Design review of a minibinder against an IclR family regulator

The surface covered by this 66-residue helical minibinder consisted largely of loops, with exposed backbone and hydrophobic side chains bordered by charged residues. It belonged to an IclR family transcriptional regulator domain-containing protein from Pseudomonadota. All structures and binding outcomes here were predicted by computation, and none was measured.

Target sequence: MRKSGLKKAAPEKAAKRKKPAARSERVNSLARGLEVLLAFGRQGEPMTITDMALATGMPAAAARRMLLTLTDLGYVEQRGKRFQIGVRVLDLGYAYLASMPLWQIVQPVTERISQQFDVASSAAVLDGTDIVLVVRANNRQPSSVLVSTGTRQPAHVTAMGRVLLAHQEPAMLERILDRVAFTAFTPQSVKDRRQLEKILAEVRRQDYAIVDEEMEFGLRAIAVPLRNRRGEVVAALNAAGHKKLLDLKTLEAEILPAMIEAARQISAHIGS

Starting binder: MRYQRFYDRSYRLDDFYRRDGATPEQRRAALRAGRALVRELADSDDEQERFMREEMEKAIRRLERS

Modelled complex:
């Protein structure tokens, strides 16, 4: 009656047995669904089922099931044979922001720094080899809109990333650095892991980071850690702008002290 | 920001190249993404985009040799 049309469980999935702490009950269809949603951001235009299968490397039948399910749930919109991301996805981002009061405290600080020094100011957290920008202000372009929220930047060439990397536990830092891509963005980009480790040691000692044209020509930035009441670094705060407006003496003499004081005030508000 | 696409594609190439057990399908997807970026940047007048195109070409050649 029943054909054995279901393949044997993949050997690598033999770890179905439940264990107290380390056992994962991975649901592949959920992982694939999230991968499909993320692929829209990389593509930038409406996609067919075939386009999605090619972009994600999953079989076309799997891509079809994910797209139709996400359409039924309202996270994807279908027009003919093409699919695009739906506005409901923003609810996921809002759930993160609403659950964390830190960002409500930090947002006006970024606005004050941006206005005071005519720079962009952001706060970010570490996620693997990336930083994720959560709040941002820019006096020249007062886009407090979500355009910059959720943006990923490489940790190893950003001031905020270096601050966050420098304060990781040694074993975790090792795992992160094993996965850093050192393909250069500019001729000034840090070249390799050994150079980065020296930079991080200095950042750890001085408790701030300055980067100069490492991610973008002309871009200069400075960052400081944001600490919770227990002294743990939980985020980083930056000021960034073009080097024509941000000479190094101004960064160290005026902007850095203001940012250190801002970080202290943020920490005190979290603690109270 | 144009470096965001460069970073995403460069990250995929380098990460998959260094991971044990990357599948041939994942490798082909990474190569397709990298080559698409090179084509997107092919006619750029921007000095940084030209630098990044050359760096992506180097990353593609590294992956092709593996």
């Amino acid at each position: 009656m029943r054909k054995s049309g279901l393949k044997k469980a993949a050997p690598e999935k033999a770890a179905k047995r439940k264990k107290p702490a380390a056992r994962s009950e991975r649901v592949n269809s959920l992982a694939r669904g999230l991968e499909v949603l993320l692929a829209f951001g990389r593509q930038g235009e409406p996609m067919t089922i075939t386009d999605m299968a090619l972009a994600t490397g999953m079989p076309a039948a799997a891509a079809r099931r994910m797209l139709l399910t996400l359409t039924d749930l309202g996270y994807v919109e279908q027009r003919g044979k093409r699919f695009q991301i739906g506005v409901r996805v923003l609810d996921l981002g809002y759930a993160y922001l609403a659950s964390m009061p830190l960002w409500q405290i930090v947002q006006p600080v970024t606005e004050r720094i941006s206005q005071q020094f005519d720079v962009a100011s952001s706060a970010a957290v570490l996620d693997g080899t990336d930083i994720v920008l959560v709040v941002r202000a820019n006096n020249r372009q007062p886009s407090s809109v979500l355009v910059s929220t959720g943006t990923r930047q490489p940790a190893h060439v950003t001031a905020m990333g270096r601050v966050l990397l420098a304060h990781q536990e040694p074993a975790m830092l090792e795992r992160i650095l094993d996965r850093v891509a050192f393909t250069a963005f500019t001729p000034q980009s840090v070249k390799d892991r050994r150079q980065l480790e020296k930079i991080l040691a200095e950042v750890r000692r001085q408790d701030y980071a300055i980067v100069d044209e490492e991610m973008e020509f002309g871009l200069r930035a400075i960052a400081v850690p944001l600490r919770n009441r227990r002294g743990e670094v939980v985020a980083a705060l930056n000021a960034a702008g073009h080097k024509k407006l941000l000479d190094l003496k101004t960064l160290e003499a005026e902007i850095l002290p203001a940012m250190i004081e801002a970080a202290r005030q943020i920490s005190a508000h979290i603690g109270s | 920001m144009r470096y965001q696409r460069f970073y995403d594609r460069s990250y995929r190439l380098d990460d998959f190249y260094r991971r044990d057990g990357a599948t041939p399908e994942q490798r082909r997807a990474a190569l397709r993404a990298g080559r698409a970026l090179v084509r997107e940047l092919a006619d750029s007048d921007d000095e940084q985009e030209r630098f990044m195109r050359e760096e992506m070409e180097k990353a593609i050649r590294r992956l092709e040799r593996s």

The binder's first and third helices met the target loop from Thr183 to Pro187. The first also reached target Asp130, and the third reached Met215 to Phe217. This design was the initial lead.

The first swap, p.Phe51Met, replaced a third-helix ring that lay against target Ala184, Phe185, Thr186 and Pro187. Benchmarked against the current lead, the candidate ranked lower for predicted binding. The pose shifted and methionine touched only Thr186 and Pro187, suggesting that the broad ring covered this loop better.

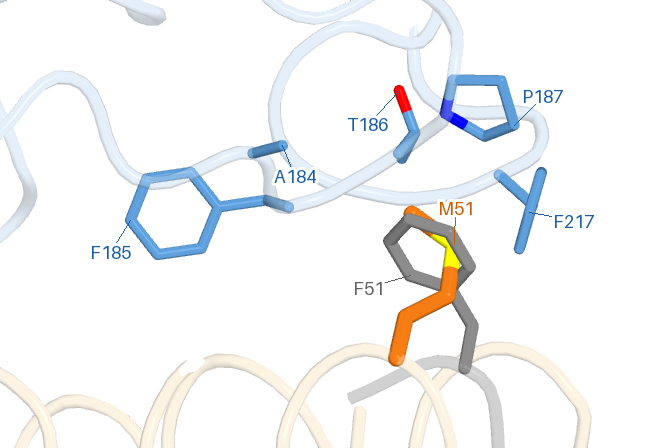
The p.Phe51Met swap beside target Ala184 to Pro187, with the old side chain gray, the new one orange and target residues blue. The close-ups each come from a single predicted structure, whose polar contacts are dashed; the text goes by what most predictions agree on, which may be fewer bonds.

The swap p.Glu47Ile changed a third-helix residue resting on target Phe217. It rendered the binder neither more nor less potent in the prediction. Isoleucine still met Phe217, though in a different pose, so that contact apparently needed no charge.

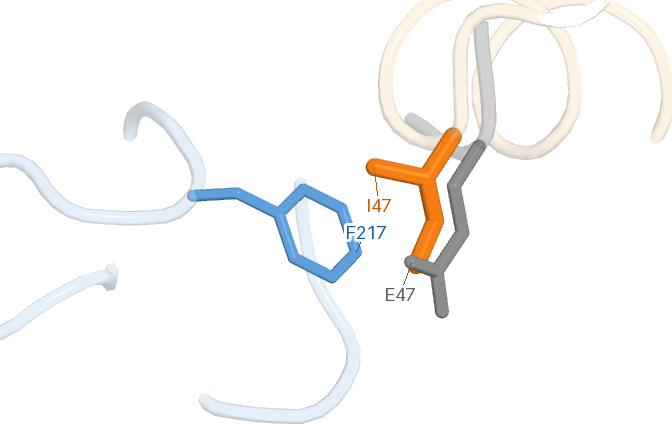
The p.Glu47Ile swap beside target Phe217.

In the binder's opening loop, p.Tyr3Ser removed a ring touching target Phe185 and Met215. This candidate was predicted to be about as effective a binder as the current lead. Serine kept both neighbors in a shifted pose and hydrogen-bonded to the Met215 backbone, perhaps offsetting the lost bulk.

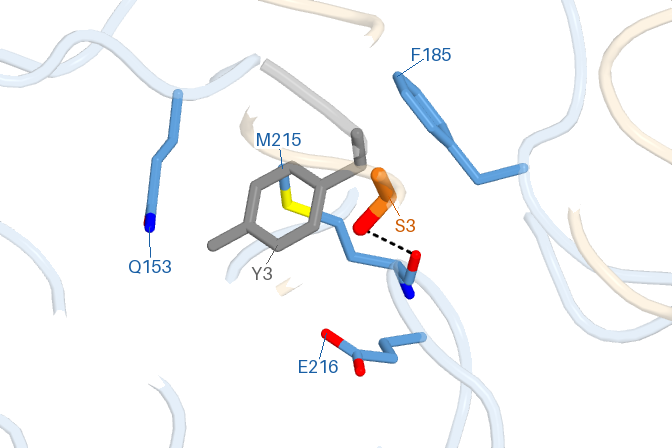
The p.Tyr3Ser swap near target Phe185 and Met215.

On the first helix, p.Ser10Asn enlarged a residue that sat against target Thr183. The candidate roughly kept its predicted affinity. The pose shifted and asparagine found no steady partner, suggesting that the serine contact was dispensable.

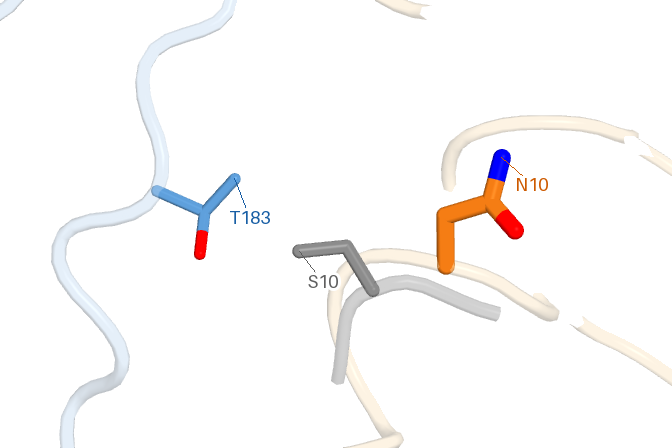
The p.Ser10Asn swap near target Thr183.

The swap p.Gln48Asp altered a third-helix glutamine that hydrogen-bonded to the backbone of target Phe185, Met215 and Phe217 and leaned on Glu216 and Phe217. Assessed against the target, it showed a loss in predicted affinity. No reliable pose emerged, but aspartate is shorter and lacks the amide's hydrogen-bond donor, so it probably could not bridge those loops.

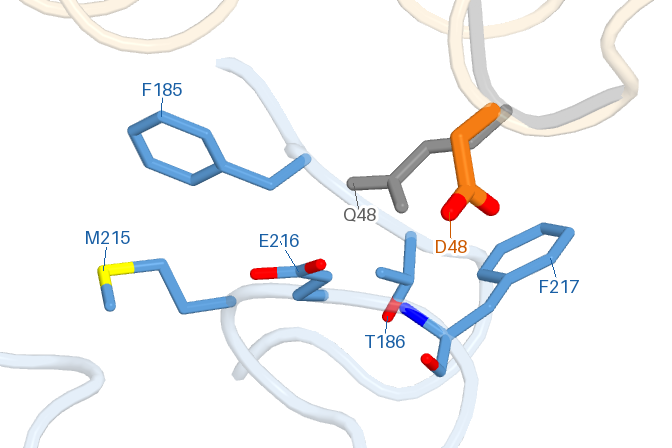
The p.Gln48Asp variant laid onto the earlier pose, near target Phe185, Met215 and Phe217.

The next candidate combined p.Gln4Leu, p.Asp14Leu and p.Tyr17Leu on the first helix. Gln4 had bonded to the backbone of target Arg152, Asp14 had touched target Ala181 and bonded to Thr183, and Tyr17 had no steady partner. Per the model, binding moved downward. In a shifted pose, Leu4 only grazed target Leu146 and Val147, Leu14 rested on Thr183, and Leu17 stayed unengaged. Lost hydrogen bonds were a plausible cause, though no single swap could be blamed.

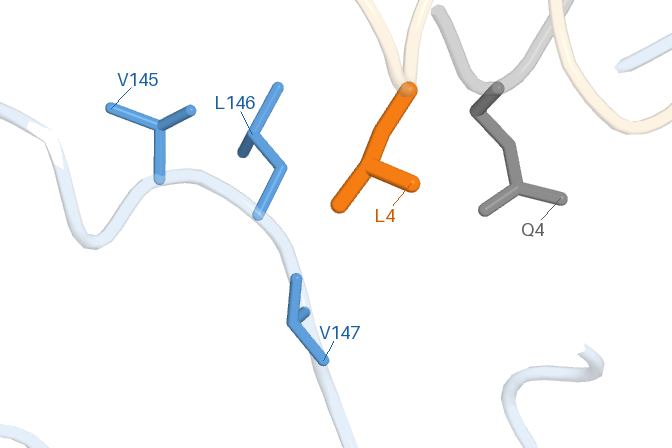
The p.Gln4Leu swap near target Val145 to Val147, with the old binder laid onto the new pose.

Another candidate joined p.Met1Arg, p.Ser10Gly and p.Asp14Arg. Met1 had no steady contact, Ser10 and Asp14 both met target Thr183, and Asp14 also touched Ala181. Against the current lead, it ranked lower for predicted binding. Its placement was too uncertain to read contacts from. Glycine may have loosened the helix, or the charge reversal may have hurt, but these effects were not separated.

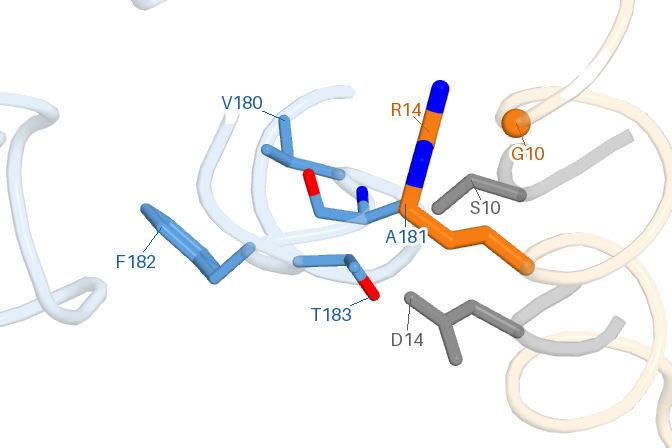
The p.Asp14Arg and p.Ser10Gly swaps laid onto the earlier pose, near target Val180 to Thr183.

With p.Gln48Ile, a branched hydrocarbon replaced the glutamine linking the target's Phe185 and Met215 loops. It rendered the binder far less potent in the prediction. The model settled on no dependable pose, and isoleucine's lack of side-chain hydrogen bonding offered a likely reason.

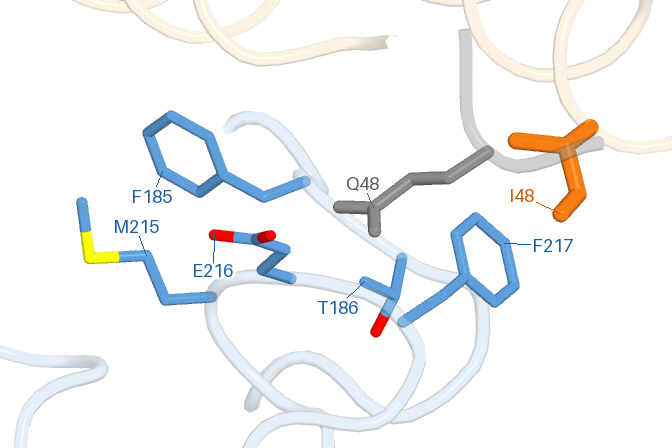
The p.Gln48Ile swap near target Phe185, Met215 and Phe217.

The swap p.Gln48Phe put an aromatic ring in place of the same backbone-bonding glutamine, beside target Phe217. As a variant of the current lead, it was predicted to be a far weaker binder. Its pose was also unresolved. Together, the replacements suggested that this site needed glutamine's reach and its ability to both donate and accept hydrogen bonds.

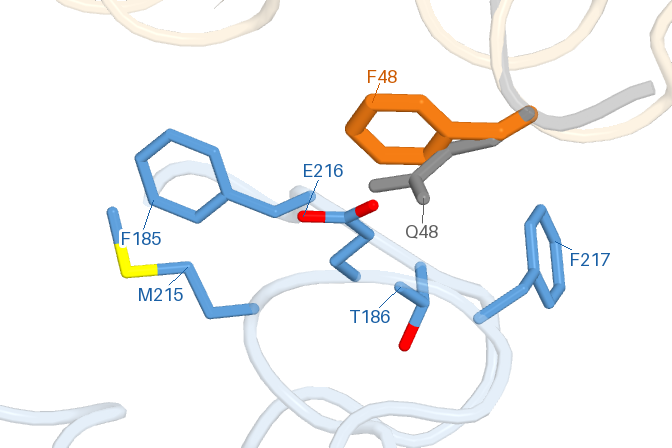
The p.Gln48Phe swap near target Phe185, Met215 and Phe217.

On the first helix, p.Tyr11Lys replaced a ring that only brushed target Thr129, Arg179 and Ala181. The candidate gained greatly in predicted affinity and became the current lead. Lysine formed a salt bridge with target Asp130, while the pose shifted and binder Met52 left target Phe185. Pairing a flexible positive side chain with that acid probably outweighed the lost packing.

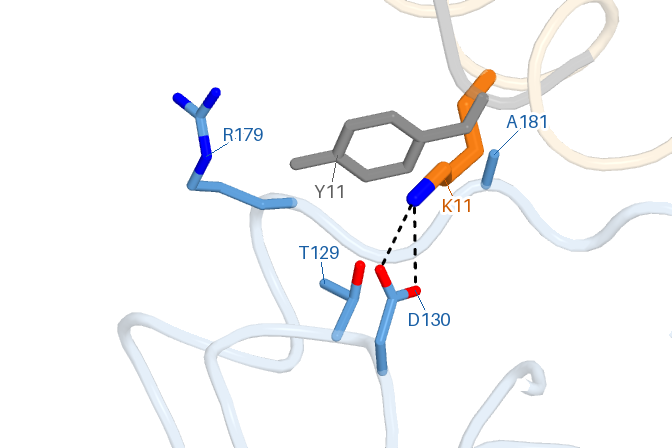
The p.Tyr11Lys swap near target Thr129, Asp130, Arg179 and Ala181.

Onto that lead went p.Phe6Tyr, p.Leu37Ile and p.Asp43Ala. First-helix Phe6 had lain against target Thr183 and Phe185, whereas second-helix Leu37 and loop residue Asp43 had no steady target contact. Assessed against the target, the candidate showed a gain in predicted affinity, and all three swaps were carried forward. Tyrosine kept the packing and added a hydrogen bond to the backbone of target Ala184. Binder Ser10 also bonded to Thr183, and binder Arg19 no longer sat near the like-charged target Arg179. The credit could not be assigned to one swap.

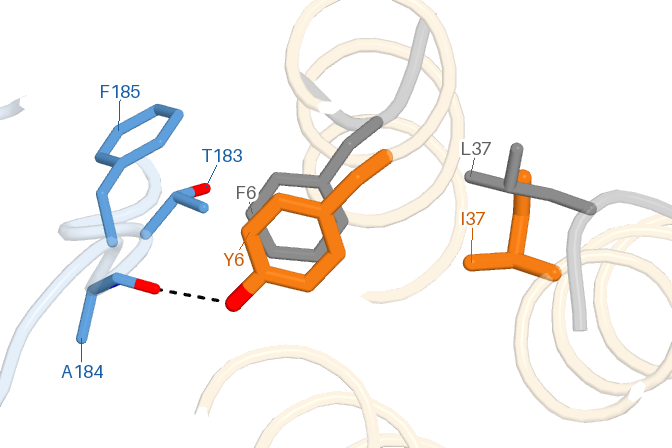
The p.Phe6Tyr and p.Leu37Ile swaps, with target Thr183 to Phe185.

The swap p.Phe16Leu changed a first-helix residue with no steady target partner. Modelled binding moved upward, making this the current lead. Leucine did not engage the target either, although binder Met1 gained contact with target Gln153. The local contacts did not explain the result.

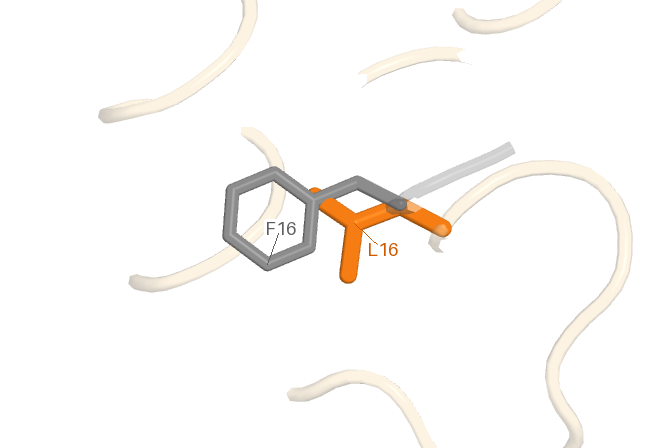
The p.Phe16Leu swap, with no target residue close enough to draw.

Next came p.Met1Ser, p.Lys11Arg and p.Met52Gln together. By now Met1 lay against target Gln153, Pro154, Phe185 and Met215, Lys11 paired with Asp130 and touched Ala181, and Met52 was back on Phe185. Benchmarked against the current lead, the candidate ranked far lower for predicted binding. Ser1 held no steady contact, Arg11 kept only the salt bridge, and Gln52 traded packing for a bond to the Phe185 backbone. Binder Arg2 also lost its salt bridge with target Glu216. Reduced hydrophobic coverage was a plausible shared cause.

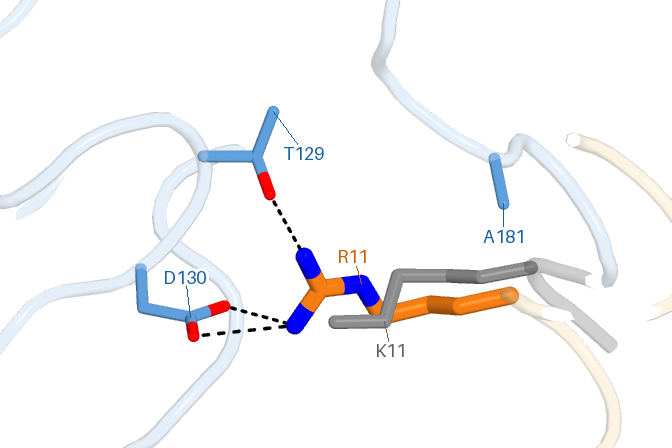
The p.Lys11Arg swap near target Thr129, Asp130 and Ala181.

The reversion p.Tyr6Phe removed the hydroxyl that bonded to target Ala184. It left the binder's predicted potency about the same. The ring still covered target Thr183 and Phe185, and binder Arg18 gained a bond to the backbone of target Arg179. The hydroxyl thus seemed optional here, though the current lead retained it.

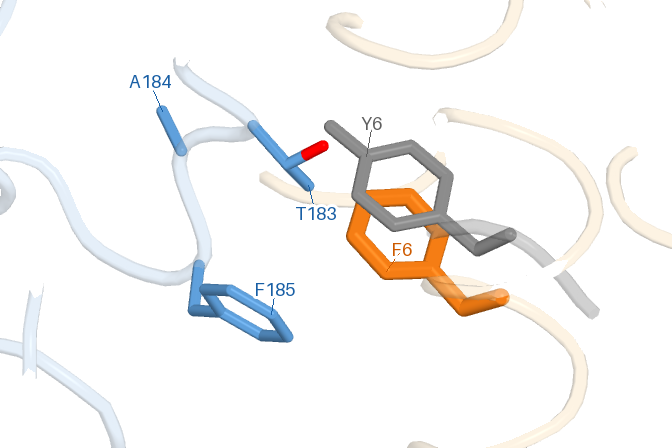
The p.Tyr6Phe swap beside target Thr183 to Phe185.

The swap p.Glu47Asn put a shorter, neutral residue at the position resting on target Phe217. This variant was predicted to be about as effective a binder as the current lead. Asparagine preserved the contact, as isoleucine had, again suggesting a tolerant position.

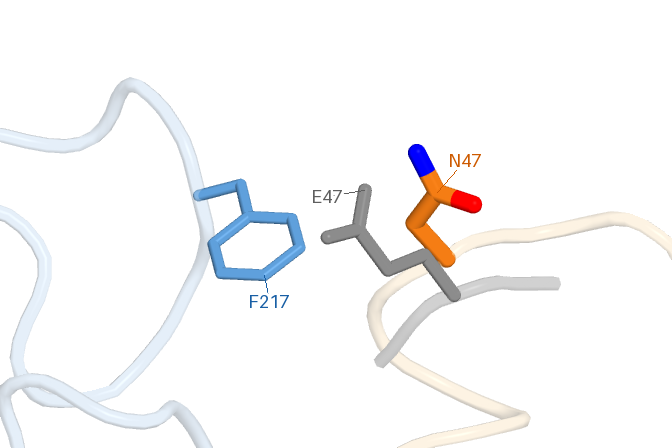
The p.Glu47Asn swap beside target Phe217.

On the first helix, p.Arg18Tyr replaced an arginine that hydrogen-bonded to the backbone of target Asp178 and Val180. The candidate roughly kept its predicted affinity and was not carried forward. Tyrosine instead touched Ser4 near the target's N-terminus, so the arginine's bonds were perhaps minor or compensated.

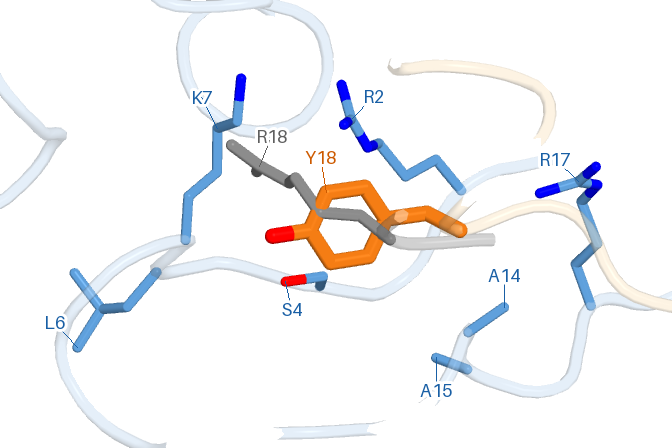
The p.Arg18Tyr swap near target Arg2, Ser4, Leu6 and Lys7.

The best design carried p.Phe6Tyr, p.Tyr11Lys, p.Phe16Leu, p.Leu37Ile and p.Asp43Ala. It ranked far above the start for predicted binding, and its interface was modelled with confidence.

Final binder: MRYQRYYDRSKRLDDLYRRDGATPEQRRAALRAGRAIVRELAASDDEQERFMREEMEKAIRRLERS

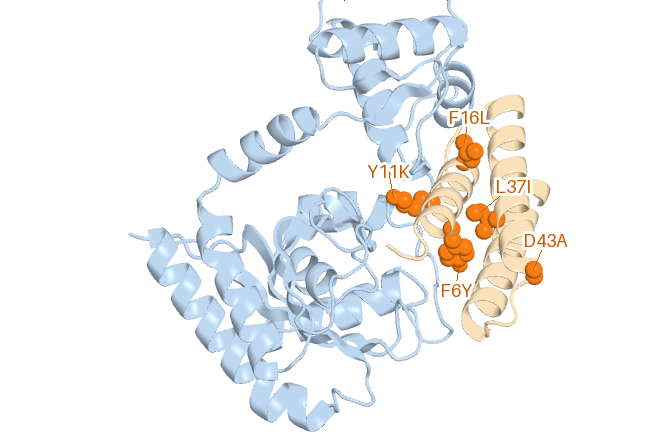
The final complex, with the target pale blue, the binder pale orange and side chains that differ from the start as orange spheres.

The predictions favored a binder with glutamine at position 48 to bridge the backbone of the target's loops, and lysine at 11 to pair with target Asp130. They also favored hydrophobic cover around target Phe185, supplied by phenylalanine at 51, either phenylalanine or tyrosine at 6, and probably the methionines at 1 and 52, which were changed only in combinations. Binder Tyr7 touched both Asp130 and Phe185 but was never varied. Leucine was preferred to phenylalanine at 16 for unclear reasons, while positions 3, 10, 18 and 47 tolerated the single swaps tried. The predictions argued against acidic or hydrophobic replacements at 48, against methionine at 51, and against combined swaps that stripped the first helix of its hydrogen bonds to the target or thinned the packing around Phe185.